Side-chain swaps in an antibody Fv against an acyl carrier protein

The target was an acyl carrier protein from Actinomycetes: MSTIEERVRKTVAEQLGVDPGVVTNEASFSGDLGADSLGVVELVLAIEDEFGIRLPEVRAREITTVQEAVDCLTALG

The starting Fv was: VH: EVQLVESGGGVVQPGGSLRLSCAVSGFTLSSYTMHWVRQAPGKGLDWVSLIKNGDGEKYYADSVKGRFTISRDSSKNSLYLQMNSLRTEDTALYYCAKDDLPTKGSSIYAMGIWGQGTMVTVSS VL: DIQMTQSPSSLSASVGDRVTITCRASQSIWLRLNWYQQKPGKAPKLLIYVASYLRSGVPSRFSGSGSGTDFTLTISSLQPEDFATYYCQQYYYPIWTFGPGTKVDIK

In silico complex, binder last:
Amino acid sequence: MSTIEERVRKTVAEQLGVDPGVVTNEASFSGDLGADSLGVVELVLAIEDEFGIRLPEVRAREITTVQEAVDCLTALG
Amino acid sequence: EVQLVESGGGVVQPGGSLRLSCAVSGFTLSSYTMHWVRQAPGKGLDWVSLIKNGDGEKYYADSVKGRFTISRDSSKNSLYLQMNSLRTEDTALYYCAKDDLPTKGSSIYAMGIWGQGTMVTVSS
Amino acid sequence: DIQMTQSPSSLSASVGDRVTITCRASQSIWLRLNWYQQKPGKAPKLLIYVASYLRSGVPSRFSGSGSGTDFTLTISSLQPEDFATYYCQQYYYPIWTFGPGTKVDIK
Repeated sequence: MSTIEERVRKTVAEQLGVDPGVVTNEASFSGDLGADSLGVVELVLAIEDEFGIRLPEVRAREITTVQEAVDCLTALG
Repeated sequence: EVQLVESGGGVVQPGGSLRLSCAVSGFTLSSYTMHWVRQAPGKGLDWVSLIKNGDGEKYYADSVKGRFTISRDSSKNSLYLQMNSLRTEDTALYYCAKDDLPTKGSSIYAMGIWGQGTMVTVSS
Repeated sequence: DIQMTQSPSSLSASVGDRVTITCRASQSIWLRLNWYQQKPGKAPKLLIYVASYLRSGVPSRFSGSGSGTDFTLTISSLQPEDFATYYCQQYYYPIWTFGPGTKVDIK
């Protein structure tokens, strides 16, 4: 059984090459996990691909933390 | 030093078949997404197919689905396009292209290295 | 299916001019857009990926902007080697599509 949260954390850890243990819900992709601006975009694209969805542009622009991604995915469904 | 060289083009009648090859050097073929893109004389670019790095998942443009098959053979450093049931509208210069940025597990598809192309003419 | 349009279809310009080319998608593709340059008889060359990121080795006079449905390629000061056809290309699943191209000719 994989929750939205578990799947997001796994995707983030794999995409950024970081220890799953540092991928907390509050972790910022850039400030805490070390992604540059392109890396954040790549991560949002990877999340879209993991969930088989395309986020509205406004939502995609707002996602900078694990919790924000989880909230967005939960609201969609 | 990365090179892509297409071959196998030619003249064929409608309903016929051709197999295009793209010989690669300077990189590990299965580590990168590879594409076929075509361009009819005097026309724009028309994406045909890709095979993803790693597991080799394949995607096709609707216009060629069911007729064309992309494949690769790492032991021969070659990408292939098998084209069956050819139609006059398949006439084009066929390029192979290597995706290159960003390289790691990416959801970005950007064709950074291209071959010179091989010409396919389908005419009766 | 996502349809791509480009404007203008062709233009004439002088060396030193600022040139702006637009690309429009039939639905939002966010940032999933690349720009290519093609000269007659040559293979396309990748200029810009992810709407605005310049590929290594591409001159800084090229820039890209936009998101969603409307995208712009700008050449800040046109050089003789920039006379070519420019294509946008989207990779919003499941099909990758090129725009029809914009030809930039010498005036």

The site was mostly helical, with a hydrophobic strip of Leu38, Val41, Val44 and Leu45 bordered by acidic Glu42, Glu48, Asp49 and Glu57, and by Arg54 in a loop. Binder residues are labelled VH or VL, unlabelled ones belong to the target, and numbering is sequential along each chain. Nothing was assayed; all structures and effects on binding are a model's predictions.

Step 1 combined VH Met34Ile with VL Tyr91Phe/Ile95Ser/Trp96Ser. Of the old residues, only VL Tyr91 reached the target, grazing Leu45. The set was predicted to stabilize the complex and was kept. VL Phe91 still only grazed Leu45, but Arg54 gained packing from VL Arg32 and a backbone hydrogen bond with VL Tyr92. VL Trp30 lost Val41, and VL Tyr53 its hydrogen bond to Ser37. The benefit was probably indirect, through resettled loops, and no single swap can be credited.

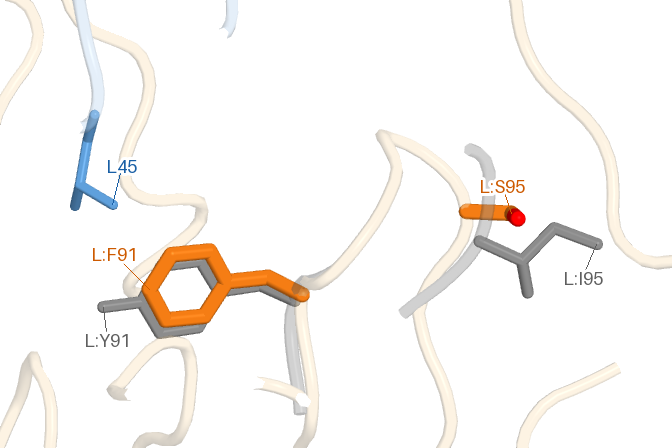
VL Tyr91Phe/Ile95Ser with Leu45, old side chains in gray, new ones in orange and the target in blue. Here and below, any dashes link polar atoms that lie close in one sampled model; the discussion ignores those that don't recur across predictions.

Step 2 added VH Ala110Thr/Gly112Ala, at CDR-H3 positions with no lasting target contact. The pair was predicted to stabilize the complex further and joined the best design so far. Neither new residue engaged the target, although VL Tyr53 recovered its bond to Ser37. A steadier loop is possible, but the contacts do not settle the cause.

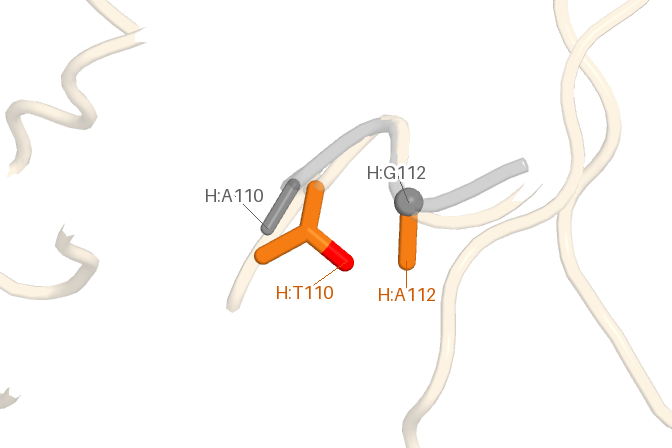
VH Ala110Thr/Gly112Ala, with no target residue near enough to draw.

Step 3 paired VH Asp100Asn, which lay off the contact surface, with VL Tyr92Thr, where tyrosine had packed against Arg54 and made the backbone bond. The prediction was strong destabilization. Threonine kept the packing without the bond, and VL Ser67 lost a hydrogen bond to Arg61, suggesting a looser hold on both arginines.

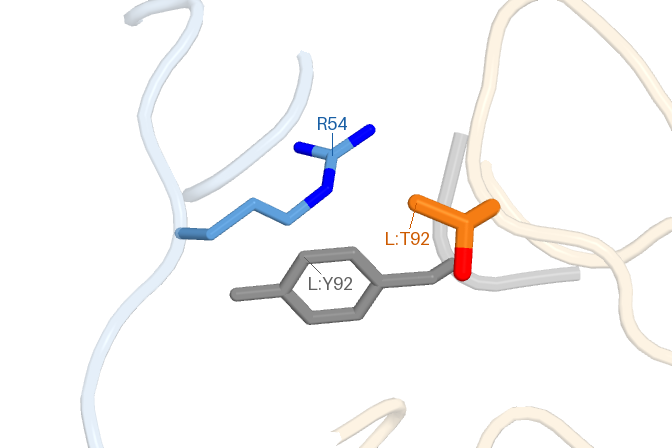
VL Tyr92Thr beside target Arg54.

Step 4 tried VH Ser106Asp with VL Tyr49Ser/Val50Thr/Tyr93Thr. VL Tyr49 and VL Val50 had covered Leu38, while VH Ser106 brushed Asp49 and VL Tyr93 brushed Arg54. These swaps were predicted to destabilize the complex. Of the new residues only VL Thr50 touched the target, lightly, and the hydrogen bonds to Asp49 and Ser37 disappeared. Small polar groups probably made a poor cover for leucine.

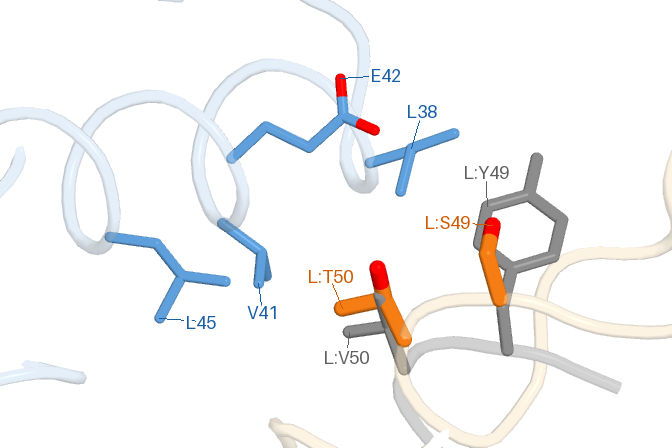
VL Tyr49Ser/Val50Thr with target Leu38, Val41, Glu42 and Leu45.

Step 5 made VH Ser107Pro with VL Trp30Tyr/Leu31Ala/Tyr92Asp. The serine had touched Leu45 and hydrogen-bonded to Asp49; the tryptophan lay across Val44, Leu45, Glu57 and Ala60, the leucine against Val41 and the tyrosine against Arg54. The modelled complex was destabilized. VL Asp92 formed a salt bridge with Arg54 and VL Tyr30 kept broad packing, but proline could not bond to Asp49 and alanine scarcely reached Val41. Those losses may have outweighed the bridge.

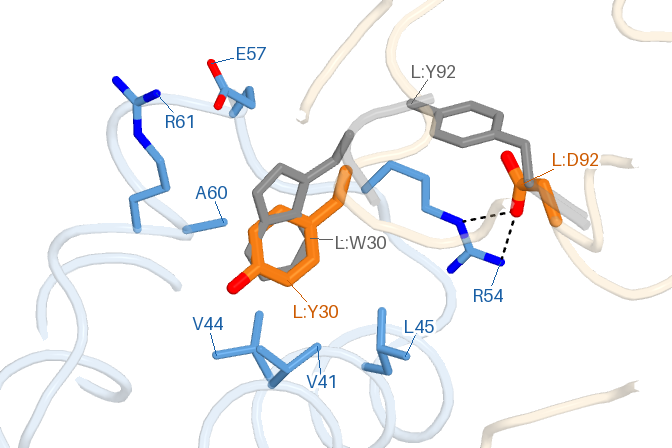
VL Trp30Tyr/Tyr92Asp with target Val44, Leu45, Arg54, Glu57, Ala60 and Arg61.

Step 6 joined VH Gly54Lys, at a noncontacting position, to VL Tyr92Thr opposite Arg54. This was predicted to destabilize the complex. The lysine found no partner, while Arg54 lost both the backbone bond and its packing with VL Arg32, the likely cost.

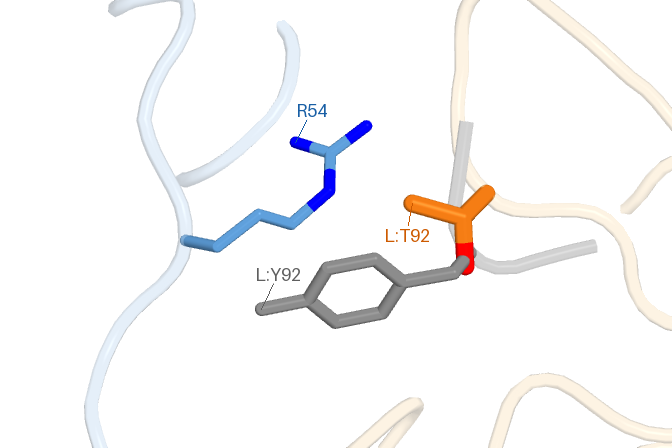
VL Tyr92Thr and target Arg54.

Step 7 put VL Tyr92Thr with VH Lys104Gly, removing a lysine that skimmed Gln15. Destabilization was again predicted, and the same Arg54 contacts vanished. Its recurrence with different partners cast suspicion on the threonine, though that swap was never tested alone.

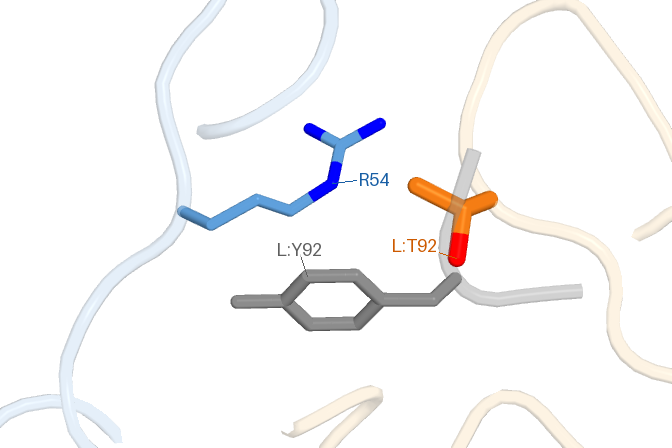
Target Arg54 next to VL Tyr92Thr.

Step 8 introduced VH Lys104Glu/Ser106Asn and VL Leu31Ile/Tyr92Gln. The VH pair had lightly touched Gln15 and Asp49, and the VL pair had rested on Val41 and Arg54. The set was computed to destabilize the complex. Glutamine preserved both Arg54 interactions and isoleucine added Leu45, but VL Arg32 lost its salt bridge to Asp49, which perhaps mattered more.

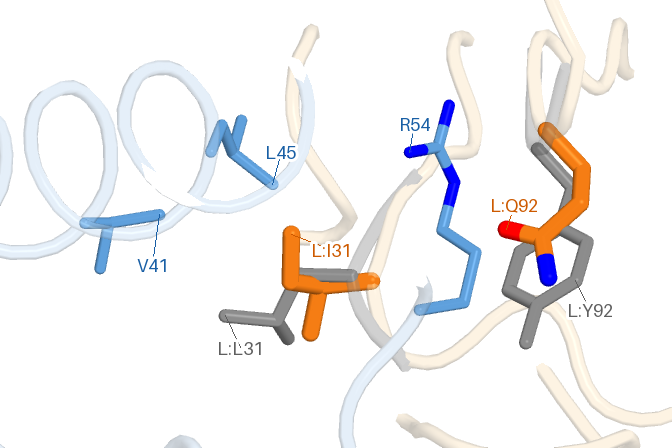
VL Leu31Ile/Tyr92Gln with target Val41, Leu45 and Arg54.

Step 9 was VL Arg32Tyr/Tyr49Gly/Tyr53Phe/Tyr92Leu. The arginine had bridged Glu48 and Asp49, and the tyrosines between them had met Leu38, Ser37 and Arg54. A large destabilization was predicted. The Fv shifted: VL Tyr32 offered a hydrogen bond to Glu48 in place of the salt bridges, glycine left Leu38, and VH Ser107 let go of Leu45 and Asp49. Removing the positive charge facing those acids probably contributed.

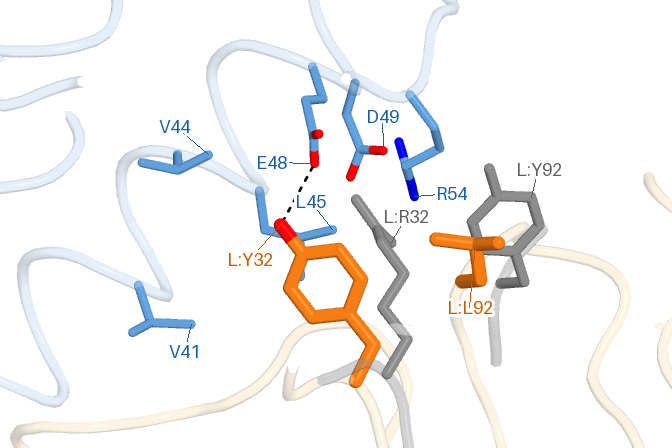
VL Arg32Tyr/Tyr92Leu with target Leu45, Glu48, Asp49 and Arg54.

Step 10, VL Tyr49Asp/Tyr92Phe, changed the rings resting on Leu38 and Arg54. It was predicted to destabilize the complex severely. Aspartate made no lasting contact, phenylalanine packed without the backbone bond, and the hydrogen bonds to Asp49 and Ser37 went too. A carboxylate was presumably ill suited to the surface around Leu38.

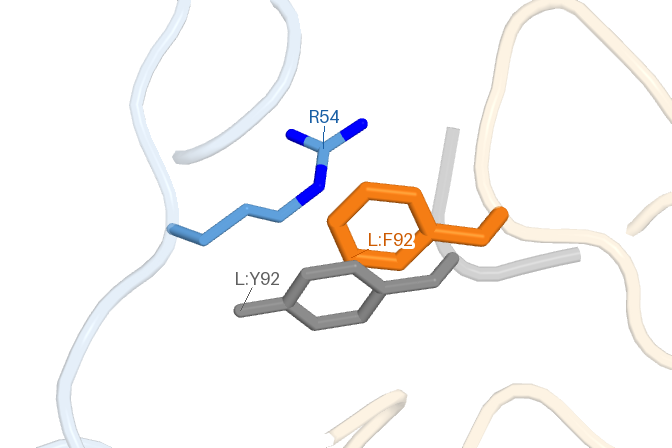
VL Tyr92Phe beside target Arg54.

Step 11 combined VH Ser107Tyr with VL Tyr53Asp/Tyr92Trp/Tyr93Phe, replacing hydrogen-bond partners of Asp49, Ser37 and Arg54, plus a light Arg54 contact. The model predicted strong destabilization. All the new residues packed against the target, but none made those bonds, although VH Tyr109 picked up Asp49. VL Asp53 also sat near Glu42, where repulsion likely added to the cost.

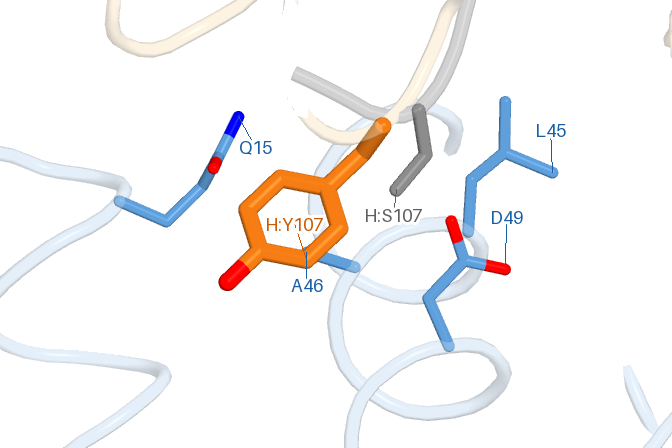
VH Ser107Tyr with target Gln15, Leu45, Ala46 and Asp49.

Step 12 tried VH Ile108His with VL Trp30Tyr/Tyr92Asp/Tyr93Phe. The isoleucine had leaned on Glu42 and Leu45, the tryptophan on its patch around Val44 and Ala60, and the tyrosines faced Arg54. Predicted stability was essentially unchanged, and the swaps were not kept. Histidine hydrogen-bonded to Glu42, VL Tyr30 traded Val44 for Arg61, and Arg54 gained a salt bridge with VL Asp92 and a backbone bond with VL Phe93. These polar contacts seemingly offset the packing lost on Leu45 and Arg54.

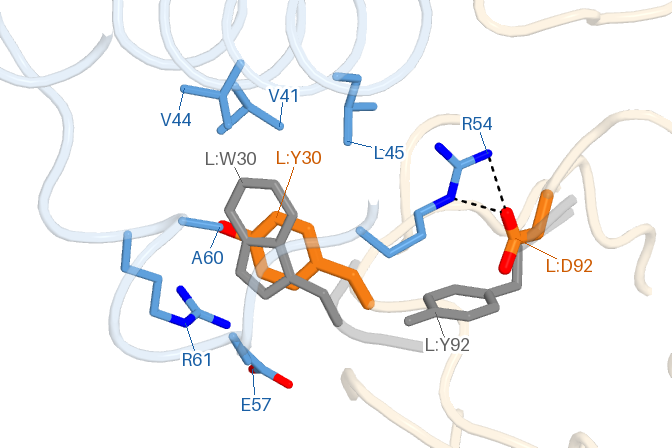
VL Trp30Tyr/Tyr92Asp among target Val44, Leu45, Arg54, Glu57, Ala60 and Arg61.

Step 13, VL Phe91Ile/Tyr92Ile, replaced one ring grazing Leu45 and another holding Arg54. The complex was greatly destabilized in the prediction. VL Ile91 made no steady contact, and Arg54 lost the backbone bond and its packing with VL Arg32. As with threonine, a beta-branched residue at VL 92 may have disturbed the loop backbone.

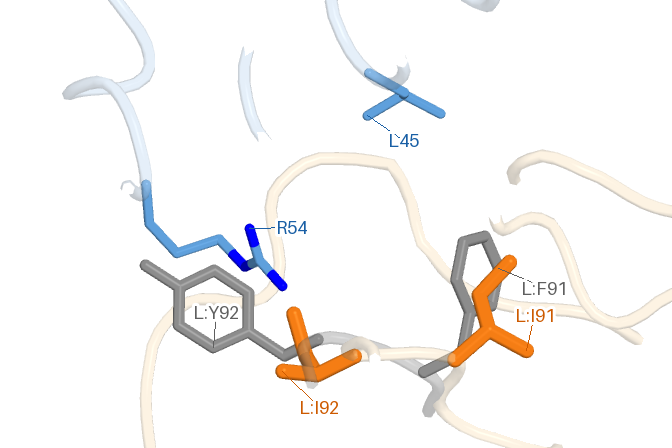
VL Phe91Ile/Tyr92Ile with target Leu45 and Arg54.

Step 14 made VH Tyr109Thr with VL Ser28Tyr/Arg32Tyr/Tyr49Met. The first two positions had skimmed Asp49 and Glu57, while the others held the acid pair and Leu38. The swaps were predicted to destabilize the complex sharply. The Fv could not be placed reliably, so there were no contacts to explain the result.

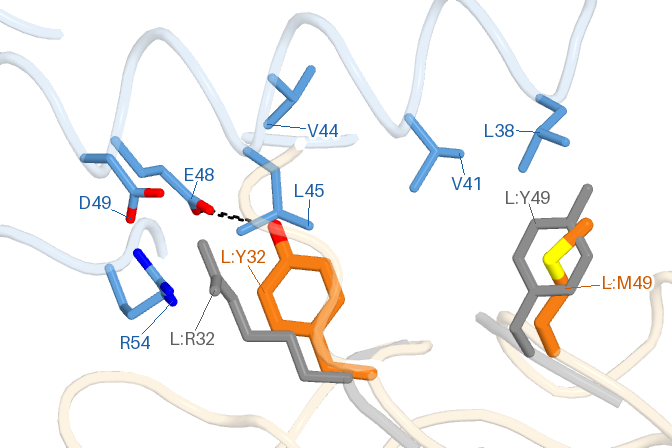
VL Arg32Tyr/Tyr49Met with target Leu38, Leu45, Glu48 and Asp49.

Step 15 brought VH Ser106Lys/Ser107Ala/Ile108Phe together with VL Tyr53His. That VH stretch had met Asp49, Leu45 and Glu42, and the tyrosine Ser37 and Leu38. The computed effect was strongly destabilizing. Lysine bridged to Glu50, but alanine only brushed Asp49, phenylalanine disengaged and histidine missed Ser37. VL Arg32 also lost Asp49, so the new bridge was apparently a poor trade.

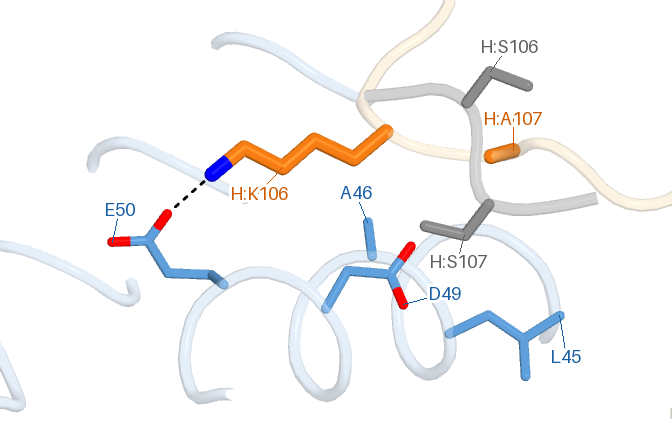
VH Ser106Lys/Ser107Ala with target Leu45, Ala46, Asp49 and Glu50.

Step 16 was VH Ser106Gly/Tyr109Leu with VL Tyr53Phe/Tyr93Ser. Apart from VL Tyr53, on Ser37 and Leu38, these positions had only glanced off Asp49 or Arg54. Predicted stability stayed about level, and the best design so far was retained. The glancing contacts vanished while phenylalanine packed against Ser37 and Leu38, suggesting that the ring mattered more than its hydroxyl.

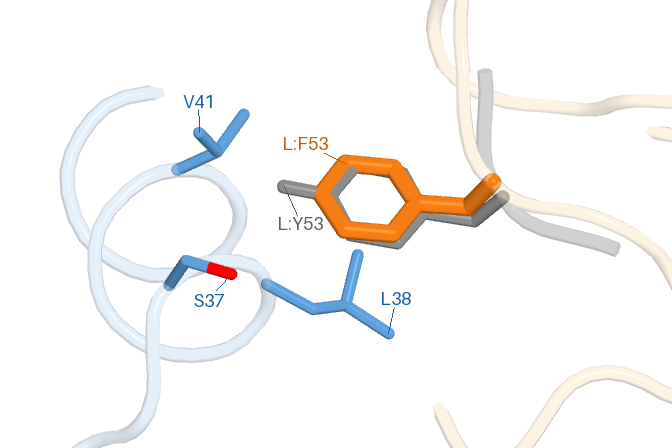
VL Tyr53Phe with target Ser37, Leu38 and Val41.

Step 17 tried VH Ser106Lys/Ser107Lys with VL Tyr49Val/Tyr93Ile, exchanging the serines by Asp49 and the tyrosines by Leu38 and Arg54. This was predicted to destabilize the complex greatly. VH Lys106 bridged to Glu42, but VH Lys107 lay against Asp49 without bonding, and valine fell short of Leu38. Extra positive charge seemed no substitute for fit.

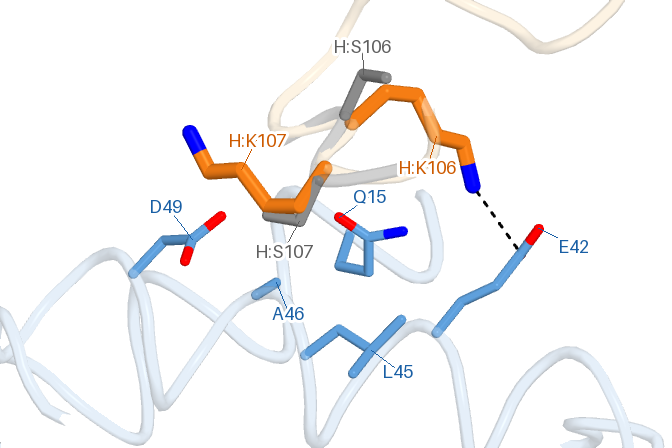
VH Ser106Lys/Ser107Lys with target Glu42, Leu45, Ala46 and Asp49.

Step 18, VL Arg32Lys/Phe91Tyr/Tyr92Gly/Tyr93Asn, altered the arginine spanning Glu48 and Asp49 and the rings near Leu45 and Arg54. Heavy destabilization was predicted. VL Lys32 bridged only Glu48, and glycine kept the backbone bond to Arg54 without packing. VH Lys52 and VH Tyr109 took up Asp49, apparently too little to replace arginine's broad guanidinium group and the missing ring.

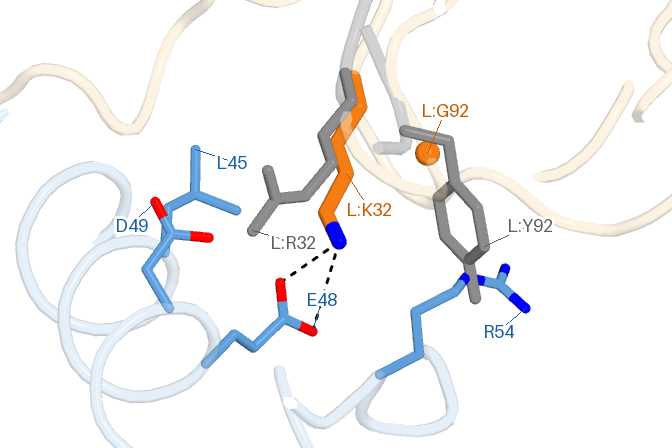
VL Arg32Lys/Tyr92Gly with target Leu45, Glu48, Asp49 and Arg54.

The best design overall came from step 2 and carried VH Met34Ile/Ala110Thr/Gly112Ala with VL Tyr91Phe/Ile95Ser/Trp96Ser. Its complex was predicted to be far more stable than the starting one, with moderate confidence in the interface.

Its sequence was: VH: EVQLVESGGGVVQPGGSLRLSCAVSGFTLSSYTIHWVRQAPGKGLDWVSLIKNGDGEKYYADSVKGRFTISRDSSKNSLYLQMNSLRTEDTALYYCAKDDLPTKGSSIYTMAIWGQGTMVTVSS VL: DIQMTQSPSSLSASVGDRVTITCRASQSIWLRLNWYQQKPGKAPKLLIYVASYLRSGVPSRFSGSGSGTDFTLTISSLQPEDFATYYCQQFYYPSSTFGPGTKVDIK

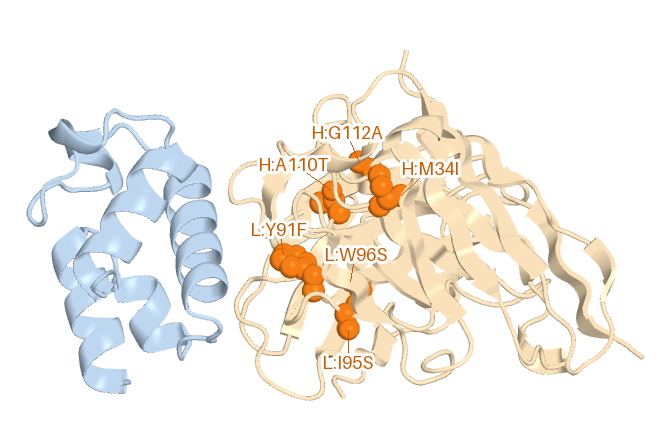
The whole final complex, with the target pale blue, the binder pale orange and side chains that differ from the start as orange spheres.

The predictions favored keeping the main contact residues and adjusting those around them. At the center, they favored arginine at VL 32, packing against Leu45 while bridging Glu48 and Asp49, and a small hydrogen-bond donor, serine, at VH 107 for Asp49. The hydrophobic strip was best covered by aromatic or aliphatic side chains: VL Tyr49, VL Val50 and a ring at VL 53 over Leu38, VL Leu31 over Val41, and an aromatic at VL 30 with VH Ile108 over Leu45. Arg54 was well served by the packing and backbone bond of VL Tyr92, though aspartate there broke even in one combination.

Since swaps always came in groups, these preferences are inferences. The predictions argued against shrinking VL 49, placing acids beside Leu38, putting beta-branched residues at VL 92, and trading the established Asp49 contacts for new salt bridges at the edge.